# A nanobody against an archaeal diphthamide synthase domain-containing protein

The target, a diphthamide synthase domain-containing protein from Archaea: MRIAMISGGKDSIYAALLYGDIDLGVIFVYEFPRPSPHLLNIGKSIETLLLMGIPSIVIKLNKGREKIETIEALKKLGAKVIVAGDVYIDDHLRYMQSIADEIGAKLIEPLWSLDPVEVLYKEMEYGITTLFIGGISSLSSWIGKELSIDNVDDFIGYAKSIGIDPLGERGEYHTLVIYTPRHIQRLRYEIVRVDVFNDYLIARVI

The starting nanobody, numbered sequentially rather than by an antibody scheme: QVQLQESGGGLVQAGGSLRLSCAASGNSKGLNLMGWYRQAPGKEREFVAAITEDGSTAYADSVKGRFTISRDNAKNTVYLQMNSLKPEDTAVYYCASNYSDYWGQGTQVTVSS

Here is the predicted structure of the unmutated complex.
């Protein structure tokens, strides 16, 4: 089975689209050091995957057993290929590679070692529209805003001016994909609140 | 669309105080996050402070302890109380919401040394 590691965000979805032959998307839920924008909006992450025709499952991992339980779940699913959207953080790649090795699956990282700005342009040029659902407080003017090819230059300019990676690989922000060329329609949503947690902002959508 | 009107800027000596106001009008639904931004001549726009509808706040490190953001939801108004002002705080101050780009002309704050 060819499995995509998916959050509903732009990078994991783009990685899955580049690979093309995904049987199942898997969303792992576990305790993060801060509230996860994707976990708090999990229903919309599931919905956006359905709109692009990717079957998905959600698996809760127990604190302190995340890696072991990930391995067990992917073995039970018969994973032969694991696709992920890591770009340049070595610890993320090593973590994913160690899981794939233990399962005897092939790890595919279509975005690995690419230039982060080029990745963002390629995502937007592909036709991805994505919603900022979380970010550091200096990104507050973008929270609840959609990113697409129409405004990606404005965002890149702003991100560089405040000294952050425009791709957000270190968790500076998180997005929820609203549309891709594989979506049968745009994801409908309404922002119902914004929460603040230690200078990190999270938009809640229904 | 919401319309935002900034006021309260002016000239003040270093160490002084100012209070900025931002009145929201028009379609005010979805003012979940309001913020203050500033831009000095020849510099990039920077984040100053943000406040959620329920009153949770976030601040830039450069203004923590000196600036206080607050809101009056009944008046649809957001305030920025600026204390212990420094010449480095000199800028045009803009109010913005999470559903719109920065508004209009802003309000000029000038801190003399």
């Amino acid at each position: 089975m060819r499995i995509a590691m998916i959050s509903g965000g732009k990078d994991s979805i783009y990685a899955a689209l580049l690979y093309g032959d995904i049987d199942l998307g898997v969303i792992f839920v576990y305790e993060f050091p801060r509230p996860s924008p994707h976990l708090l909006n999990i229903g919309k992450s599931i919905e956006t995957l359905l709109l692009m025709g990717i079957p998905s499952i959600v698996i809760k991992l127990n604190k302190g057993r995340e890696k072991i339980e990930t391995i067990e779940a992917l073995k039970k699913l018969g994973a032969k290929v694991i696709v992920a959207g890591d770009v340049y953080i070595d610890d993320h790649l090593r973590y994913m590679q160690s899981i794939a090795d233990e399962i005897g699956a092939k790890l595919i990282e279509p975005l690995w070692s690419l230039d982060p700005v080029e990745v963002l342009y390629k995502e937007m040029e592909y036709g991805i529209t994505t919603l900022f659902i979380g970010g550091i407080s200096s990104l507050s003017s973008w929270i609840g805003k959609e990113l697409s090819i129409d405004n990606v230059d404005d965002f890149i300019g702003y991100a560089k001016s405040i000294g952050i990676d425009p791709l957000g690989e270190r968790g500076e922000y998180h997005t929820l994909v609203i549309y891709t060329p594989r979506h049968i329609q745009r994801l409908r949503y309404e922002i119902v609140r914004v929460d603040v947690f230690n200078d990190y902002l999270i938009a809640r959508v229904i | 669309q919401v319309q935002l009107q900034e006021s309260g800027g002016g000239l003040v000596q270093a160490g002084g105080s100012l209070r900025l106001s931002c009145a929201a009008s028009g379609n005010s639904k979805g003012l979940n996050l309001m913020g203050w931004y500033r831009q000095a001549p020849g510099k990039e726009r920077e984040f100053v402070a943000a406040i959620t509808e329920d009153g949770s706040t976030a601040y830039a490190d450069s203004v923590k302890g000196r600036f206080t953001i607050s809101r009056d939801n009944a008046k649809n108004t957001v305030y920025l109380q600026m204390n212990s002002l420094k010449p480095e705080d000199t800028a045009v101050y803009y109010c913005a919401s999470n559903y719109s780009d920065y508004w209009g002309q802003g309000t000029q704050v000038t801190v003399s040394s």

All structures and outcomes here are predictions from a structural model, plausible but not verified by experiment.

## The flanks of the binder's loops

Round 1 makes two replacements in CDR2, T57L and Y59A. The binder's T57 grazes target V196, and its Y59 grazes target D199. The binder with this pair should bind less avidly than the incumbent, which for now is the starting design. The model cannot place the variant with confidence. Such light contacts hardly explain the loss, so one or both residues may matter for the loop's shape.

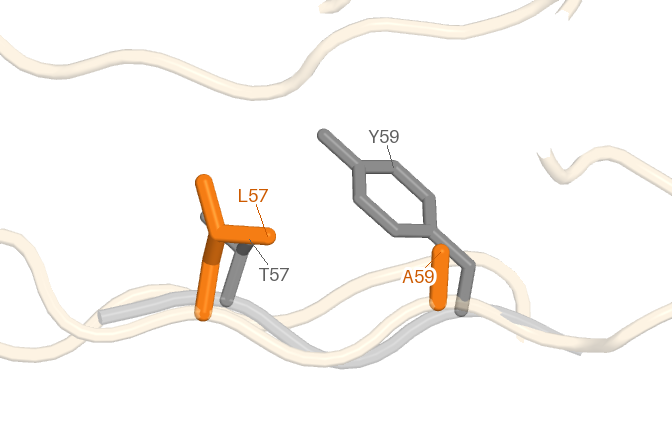
T57L and Y59A, with no target residue near enough to draw; close-ups show old side chains in gray, new ones in orange and target residues in blue. In every panel, a dashed line is a polar contact in that particular model; the text follows the consensus of the predictions, so the two can differ.

Round 2 tries G30R in CDR1, where the glycine has no steady contact with the target. With G30R, the binder is expected to bind more tightly, and it becomes the incumbent. R30 hydrogen-bonds to the backbone of target V192, and binder L33 gains contact with target I143. Arginine is long and tipped with hydrogen-bond donors, which probably lets it reach a strand that glycine could not engage.

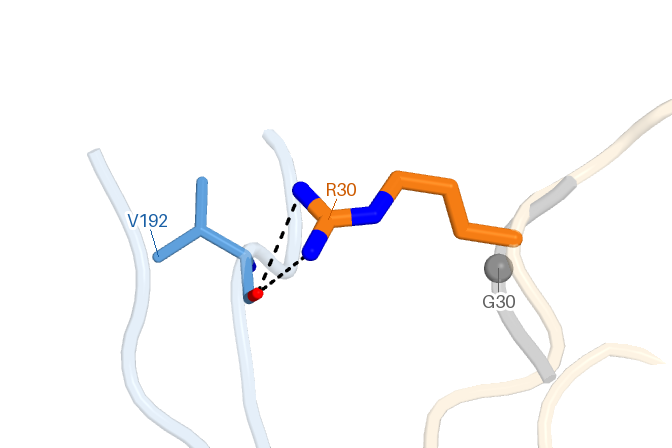
G30R with target V192.

Round 3 pairs Y99V with S100Y in CDR3. Y99 brushes target I191, while the backbone of S100 hydrogen-bonds to target K145. The variant's predicted binding underperforms the incumbent's, so the pair is dropped. V99 lightly touches target I143, G144, I191 and V194, but Y100 holds no steady contact. Binder N98 gains target S141, while binder N32 loses target R193 and V194, and binder L33 loses target I143. Losses as far away as CDR1 suggest that the whole binder shifts, though neither replacement can be singled out.

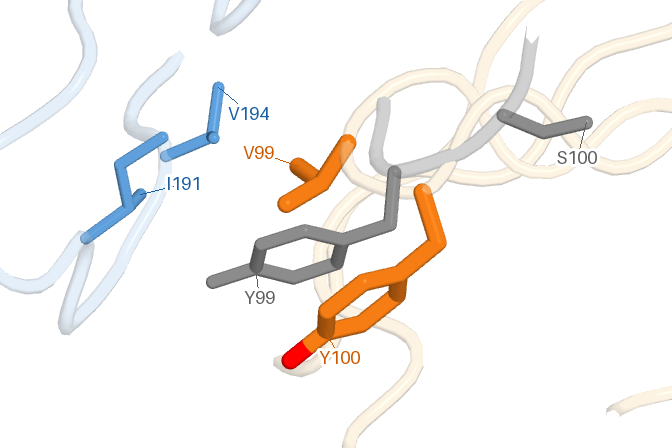
Y99V and S100Y with target I191 and V194.

Round 4 tests A58R in CDR2, where the alanine only skims target S137 and D199. Under A58R, binding is predicted to be much worse, and no reliable pose emerges. An arginine near an aspartate might look like a ready salt bridge, but there is probably too little room here for a long side chain.

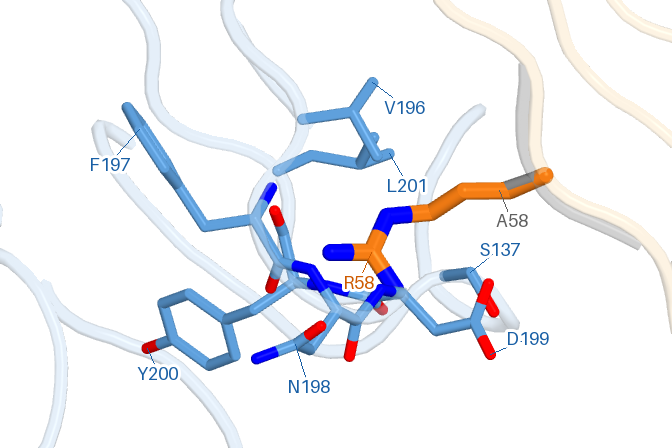
A58R laid onto the earlier design's pose, with target S137, V196, D199 and L201 among the residues drawn.

## CDR1 and the target's I191–V194 stretch

Round 5 combines R30K and L33M. R30 supplies the hydrogen bond to target V192, and L33 nestles against target S140, I143, V194 and L201. Once these replacements are made, the modelled interaction is badly undermined, and the binder's position becomes uncertain. Both look conservative, yet lysine lacks arginine's broad hydrogen-bonding head, and methionine is more flexible than leucine and unbranched. Either difference could be responsible.

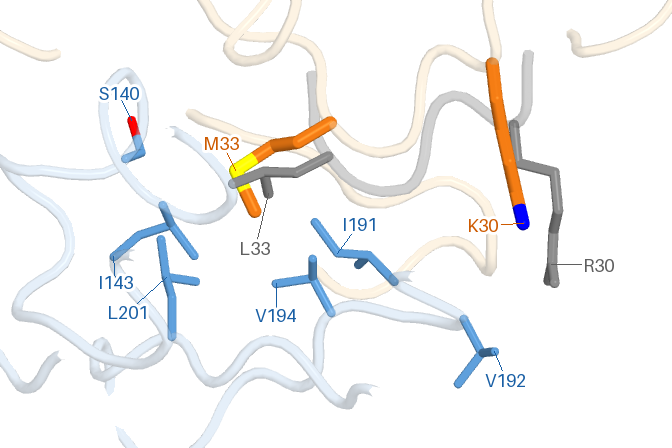
R30K and L33M with target S140, I143, V192, V194 and L201 among the residues drawn.

Round 6 makes N32G, at an asparagine that lies against target I191, R193 and V194. The expected effect on affinity is strongly detrimental. G32 keeps no steady contact, and binder L33 loses target I143. Binder R30 gains a hydrogen bond to the backbone of target I191, and binder Y99 settles against that same residue, but these gains do not compensate. Position 32 seems to need a side chain to cover the strand, and glycine may also loosen the loop.

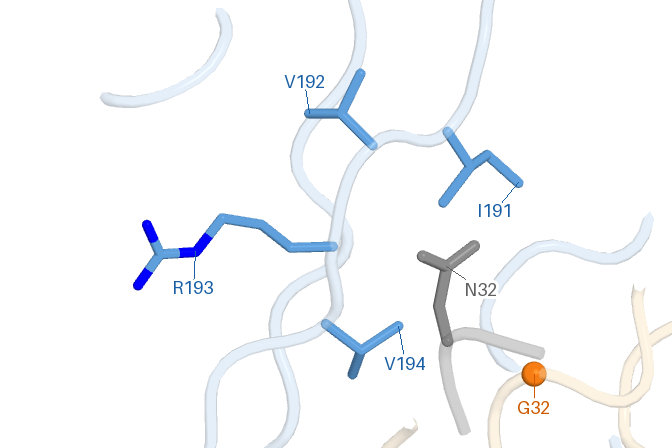
N32G with target I191, V192, R193 and V194.

Round 7 tries N32V together with A50Q in CDR2. N32 again starts against target I191, R193 and V194, while A50 just reaches target S140. The binder with these replacements should bind far less avidly than the incumbent, and the model finds no convincing pose for it. Valine, branched close to the backbone, may fit the strand poorly, or glutamine may crowd target S140. This round cannot separate the two.

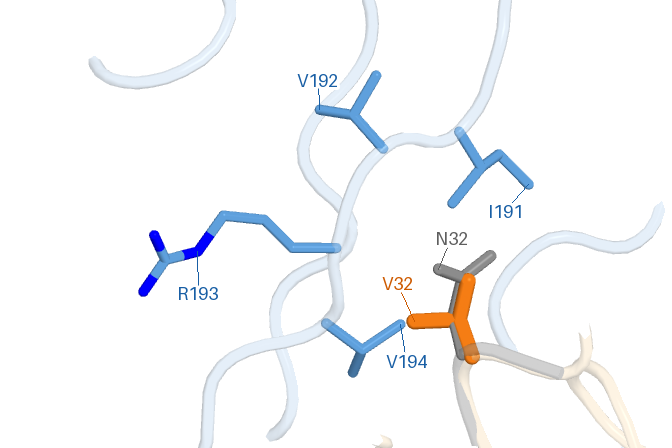
N32V laid onto the earlier design's pose, with target I191, V192, R193 and V194.

## CDR2 at V194 and CDR3 at K145

Round 8 makes T52I in CDR2, where the threonine rests on target V194. With T52I, the binder is expected to bind much less tightly, and its placement is no longer dependable. A hydrophobic neighbour does not guarantee that a more hydrophobic residue will help. Isoleucine is larger than threonine and lacks its hydroxyl, and the extra bulk may not fit.

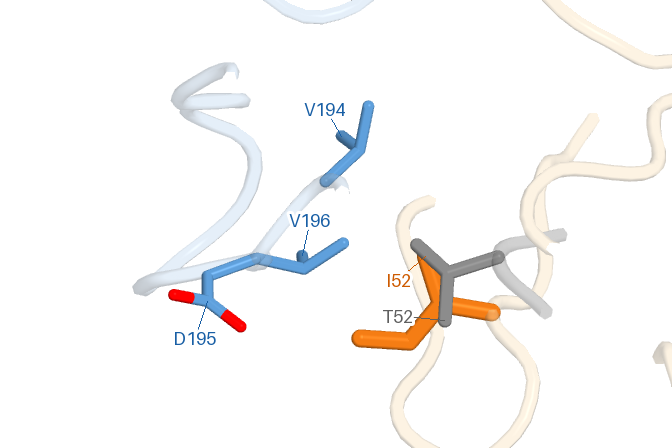
T52I with target V194, D195 and V196.

Round 9 tests D101L in CDR3, at an aspartate that forms a salt bridge with target K145. The variant's predicted binding falls far short of the incumbent's, with no trustworthy pose. Leucine offers the lysine neither a charge nor a hydrogen-bond acceptor, so the bridge is likely an important anchor.

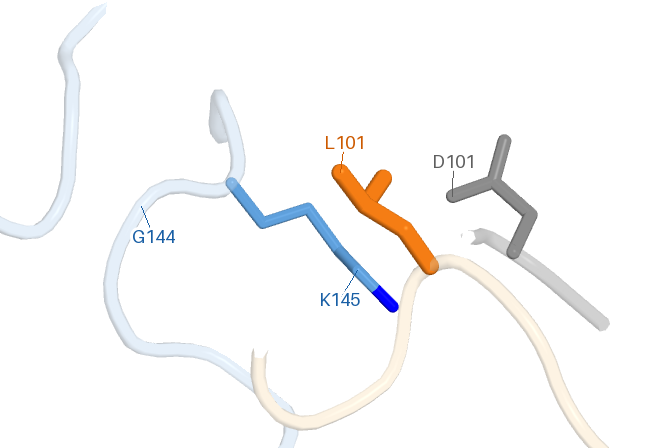
D101L laid onto the earlier design's pose, with target G144 and K145.

## Along the strand from I191 to V196

Round 10 tries N32L, at the asparagine lying over target I191, R193 and V194. Under N32L, binding is predicted to be better, and this variant becomes the incumbent, keeping R30. L32 lies against target I191, V192 and R193, while binder L33 gives up target I143. Leucine branches at the same point as asparagine but is nonpolar. It probably fills the space that glycine left empty while better suiting the hydrophobic I191 and the aliphatic stem of R193 on the target.

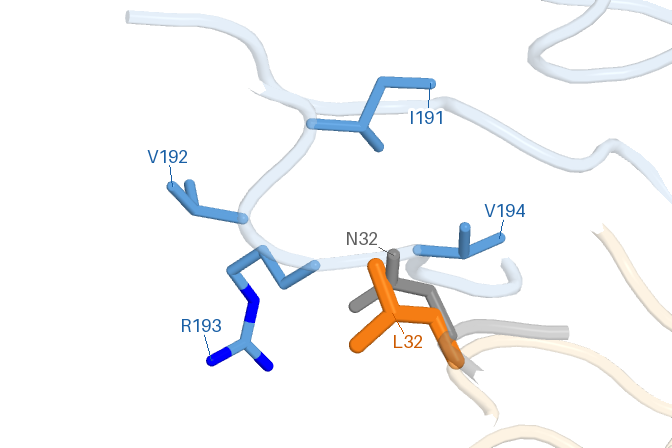
N32L with target I191, V192, R193 and V194.

Round 11 pairs T52V and S56Y in CDR2. T52 sits on target V194, and S56 on target V196. Once both are made, the modelled interaction is weakened, and the incumbent stays. V52 touches target V194 and V196, and Y56 keeps target V196, so the contacts do not explain the decline. Valine is about threonine's size and, unlike isoleucine, allows a defined pose. The cost could lie in the missing hydroxyl at 52 or the bulky ring at 56.

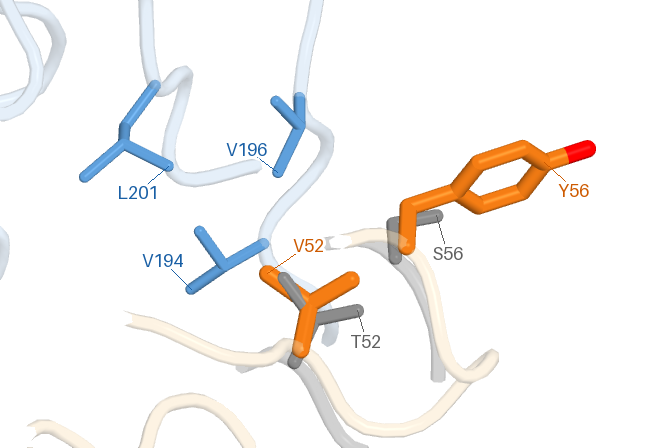
T52V and S56Y with target V194, V196 and L201.

Round 12 combines S56D and Y99V. S56 contacts target V196, while Y99 has no steady partner in this incumbent. The expected effect on affinity is beneficial, and both replacements are carried forward. D56 stays against target V196, and V99 now rests on target I191. Binder N98 gains a hydrogen bond to the backbone of target S140, a residue with which binder L33 loses contact. A compact valine may let CDR3 sit closer, although the credit cannot be divided between the two replacements. Y99V also appeared in round 3, with another partner and before N32L, which shows how hard it is to judge a replacement from a pair.

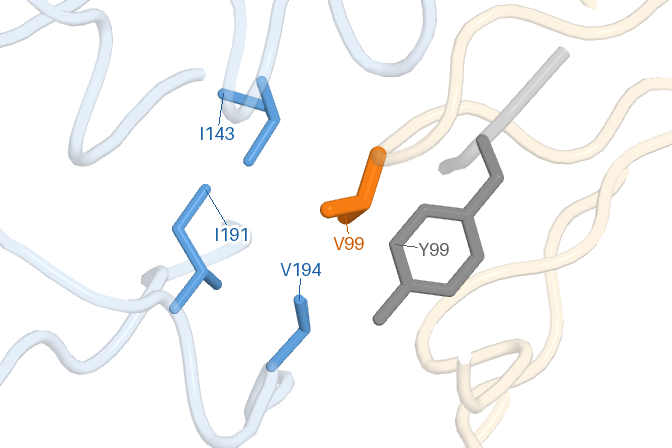
Y99V, with the old binder laid onto the new pose, beside target I143, I191 and V194.

Round 13 makes L33Q, at the CDR1 leucine that contacts target V194 and L201. The binder with L33Q should bind far less avidly than the incumbent, and the model cannot settle on a pose. Glutamine probably puts a polar amide against a hydrophobic patch that cannot repay the water it sheds. Since this replacement comes alone, it is the clearest evidence that L33 matters.

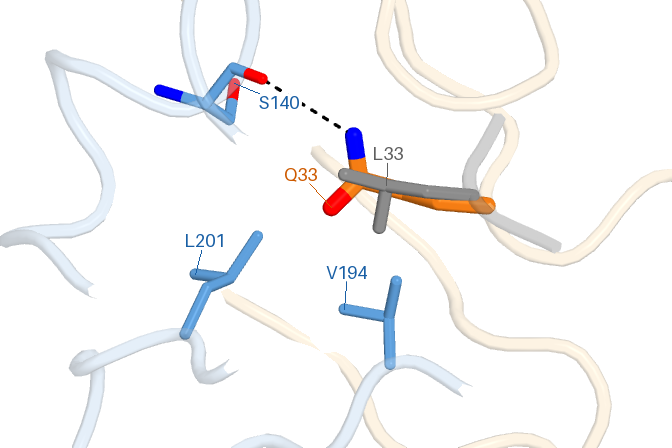
L33Q with target S140, V194 and L201.

Round 14 tries L32F and L33Y. L32 covers target I191, V192 and R193, and L33 meets target V194 and L201. With this pair, the binder is expected to bind much less tightly, again without a credible pose. Rigid aromatic rings may be too large for spaces that suit leucine, though either one alone could account for the loss.

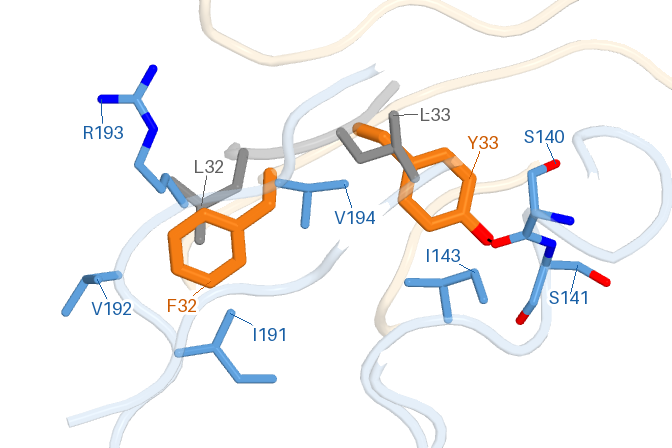
L32F and L33Y with target S140, I191, V192, R193 and V194 among the residues drawn.

## Around S140, S141 and D199

Round 15 combines T57P in CDR2 with N98S in CDR3. T57 grazes target V196 and D199. N98 hydrogen-bonds to the backbone of target S140 and lies against both it and target S141. The variant's predicted binding outperforms the incumbent's, and it takes over with both replacements. S98 keeps the hydrogen bond and the contact with target S141, P57 brushes only target V196, and binder T52 gains target D195. The contacts change too little to explain the gain. Proline may steady CDR2, or serine may make the same bond with less crowding.

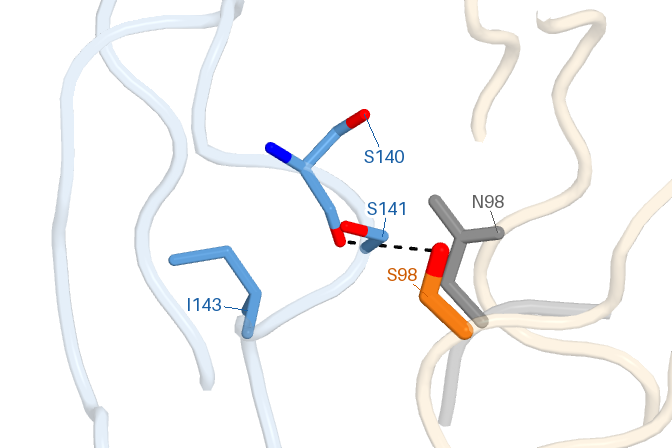
N98S with target S140, S141 and I143.

Round 16 tests R30V and S98I. R30 hydrogen-bonds to the backbone of target V192, while S98 bonds to that of target S140 and touches target S141. Under these replacements, binding is predicted to be worse, and neither is kept. V30 has no steady contact, and I98 retains only the contact with target S141. Binder T52 trades target D195 for V196, and the backbone of binder Y59 gains a hydrogen bond to target D199. In the binder's framework, E44 loses target S161 and W103 loses target S141. The likeliest cost is the loss of the hydrogen bonds from 30 and 98, which nonpolar side chains cannot supply.

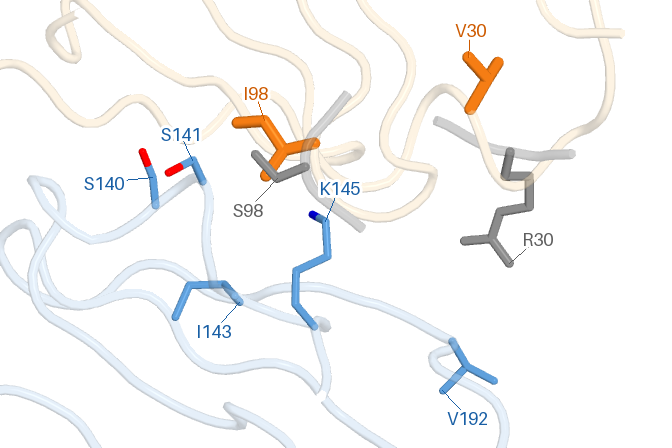
R30V and S98I with target S140, S141, I143, K145 and V192.

Round 17 makes A58Y, where the alanine lightly touches target S137, V196 and D199. Once A58Y is made, the modelled interaction is severely undermined, and the binder cannot be placed reliably. Tyrosine and arginine differ in chemistry but fare alike here, which points to size as the shared problem.

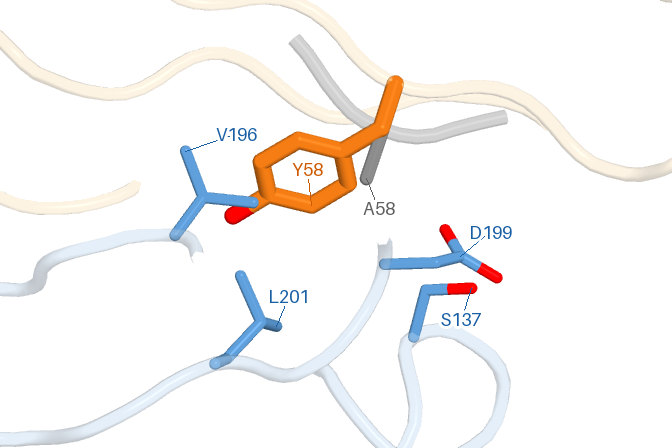
A58Y laid out beside target S137, V196, D199 and L201.

## What this target wants from a binder

The best design is the incumbent from round 15, carrying G30R, N32L, S56D, T57P, N98S and Y99V. It is predicted to bind far better than the starting design, and its interface is modelled with confidence.

Its sequence: QVQLQESGGGLVQAGGSLRLSCAASGNSKRLLLMGWYRQAPGKEREFVAAITEDGDPAYADSVKGRFTISRDNAKNTVYLQMNSLKPEDTAVYYCASSVSDYWGQGTQVTVSS

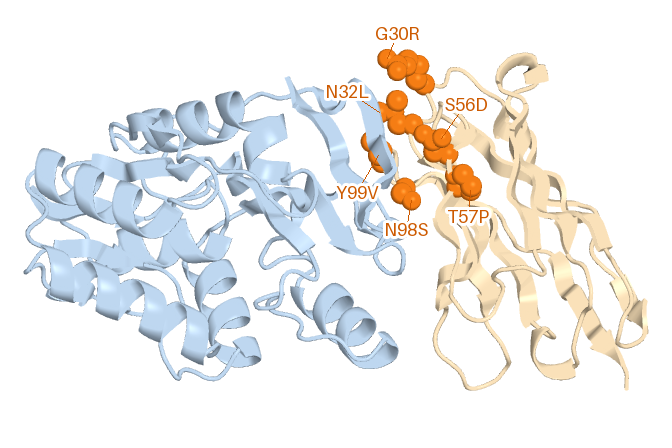
The whole final complex, with the target in pale blue, the binder in pale orange and the side chains that differ from the start as orange spheres.

The predictions favor a binder that covers the target's I191–V196 strand with medium-sized side chains. Leucine at binder position 32 lies over target I191 to R193, and leucine at 33 meets target V194 and L201. Threonine at 52 is preferred beside target V194. Valine at 99, against target I191, and aspartate at 56, against target V196, are supported only as a pair, as are proline at 57 and serine at 98.

The predictions also favor well-placed polar anchors: arginine at 30 for the backbone of target V192, aspartate at 101 for target K145, and a small hydrogen-bonding residue at 98 for the backbone of target S140. Other binder contacts appear in both the starting and final designs but go untested. They include Y37 with target S140 and S141, F47 with target S137 and S138, and the salt bridges from D54 to target R193 and from K64 to target D199.

The predictions disfavor a large residue at 58, isoleucine at 52, glycine at 32, a polar amide at 33, aromatic rings at 32 and 33 together, and removal of the polar anchors. A side chain that scarcely touches this target does not necessarily have room to grow.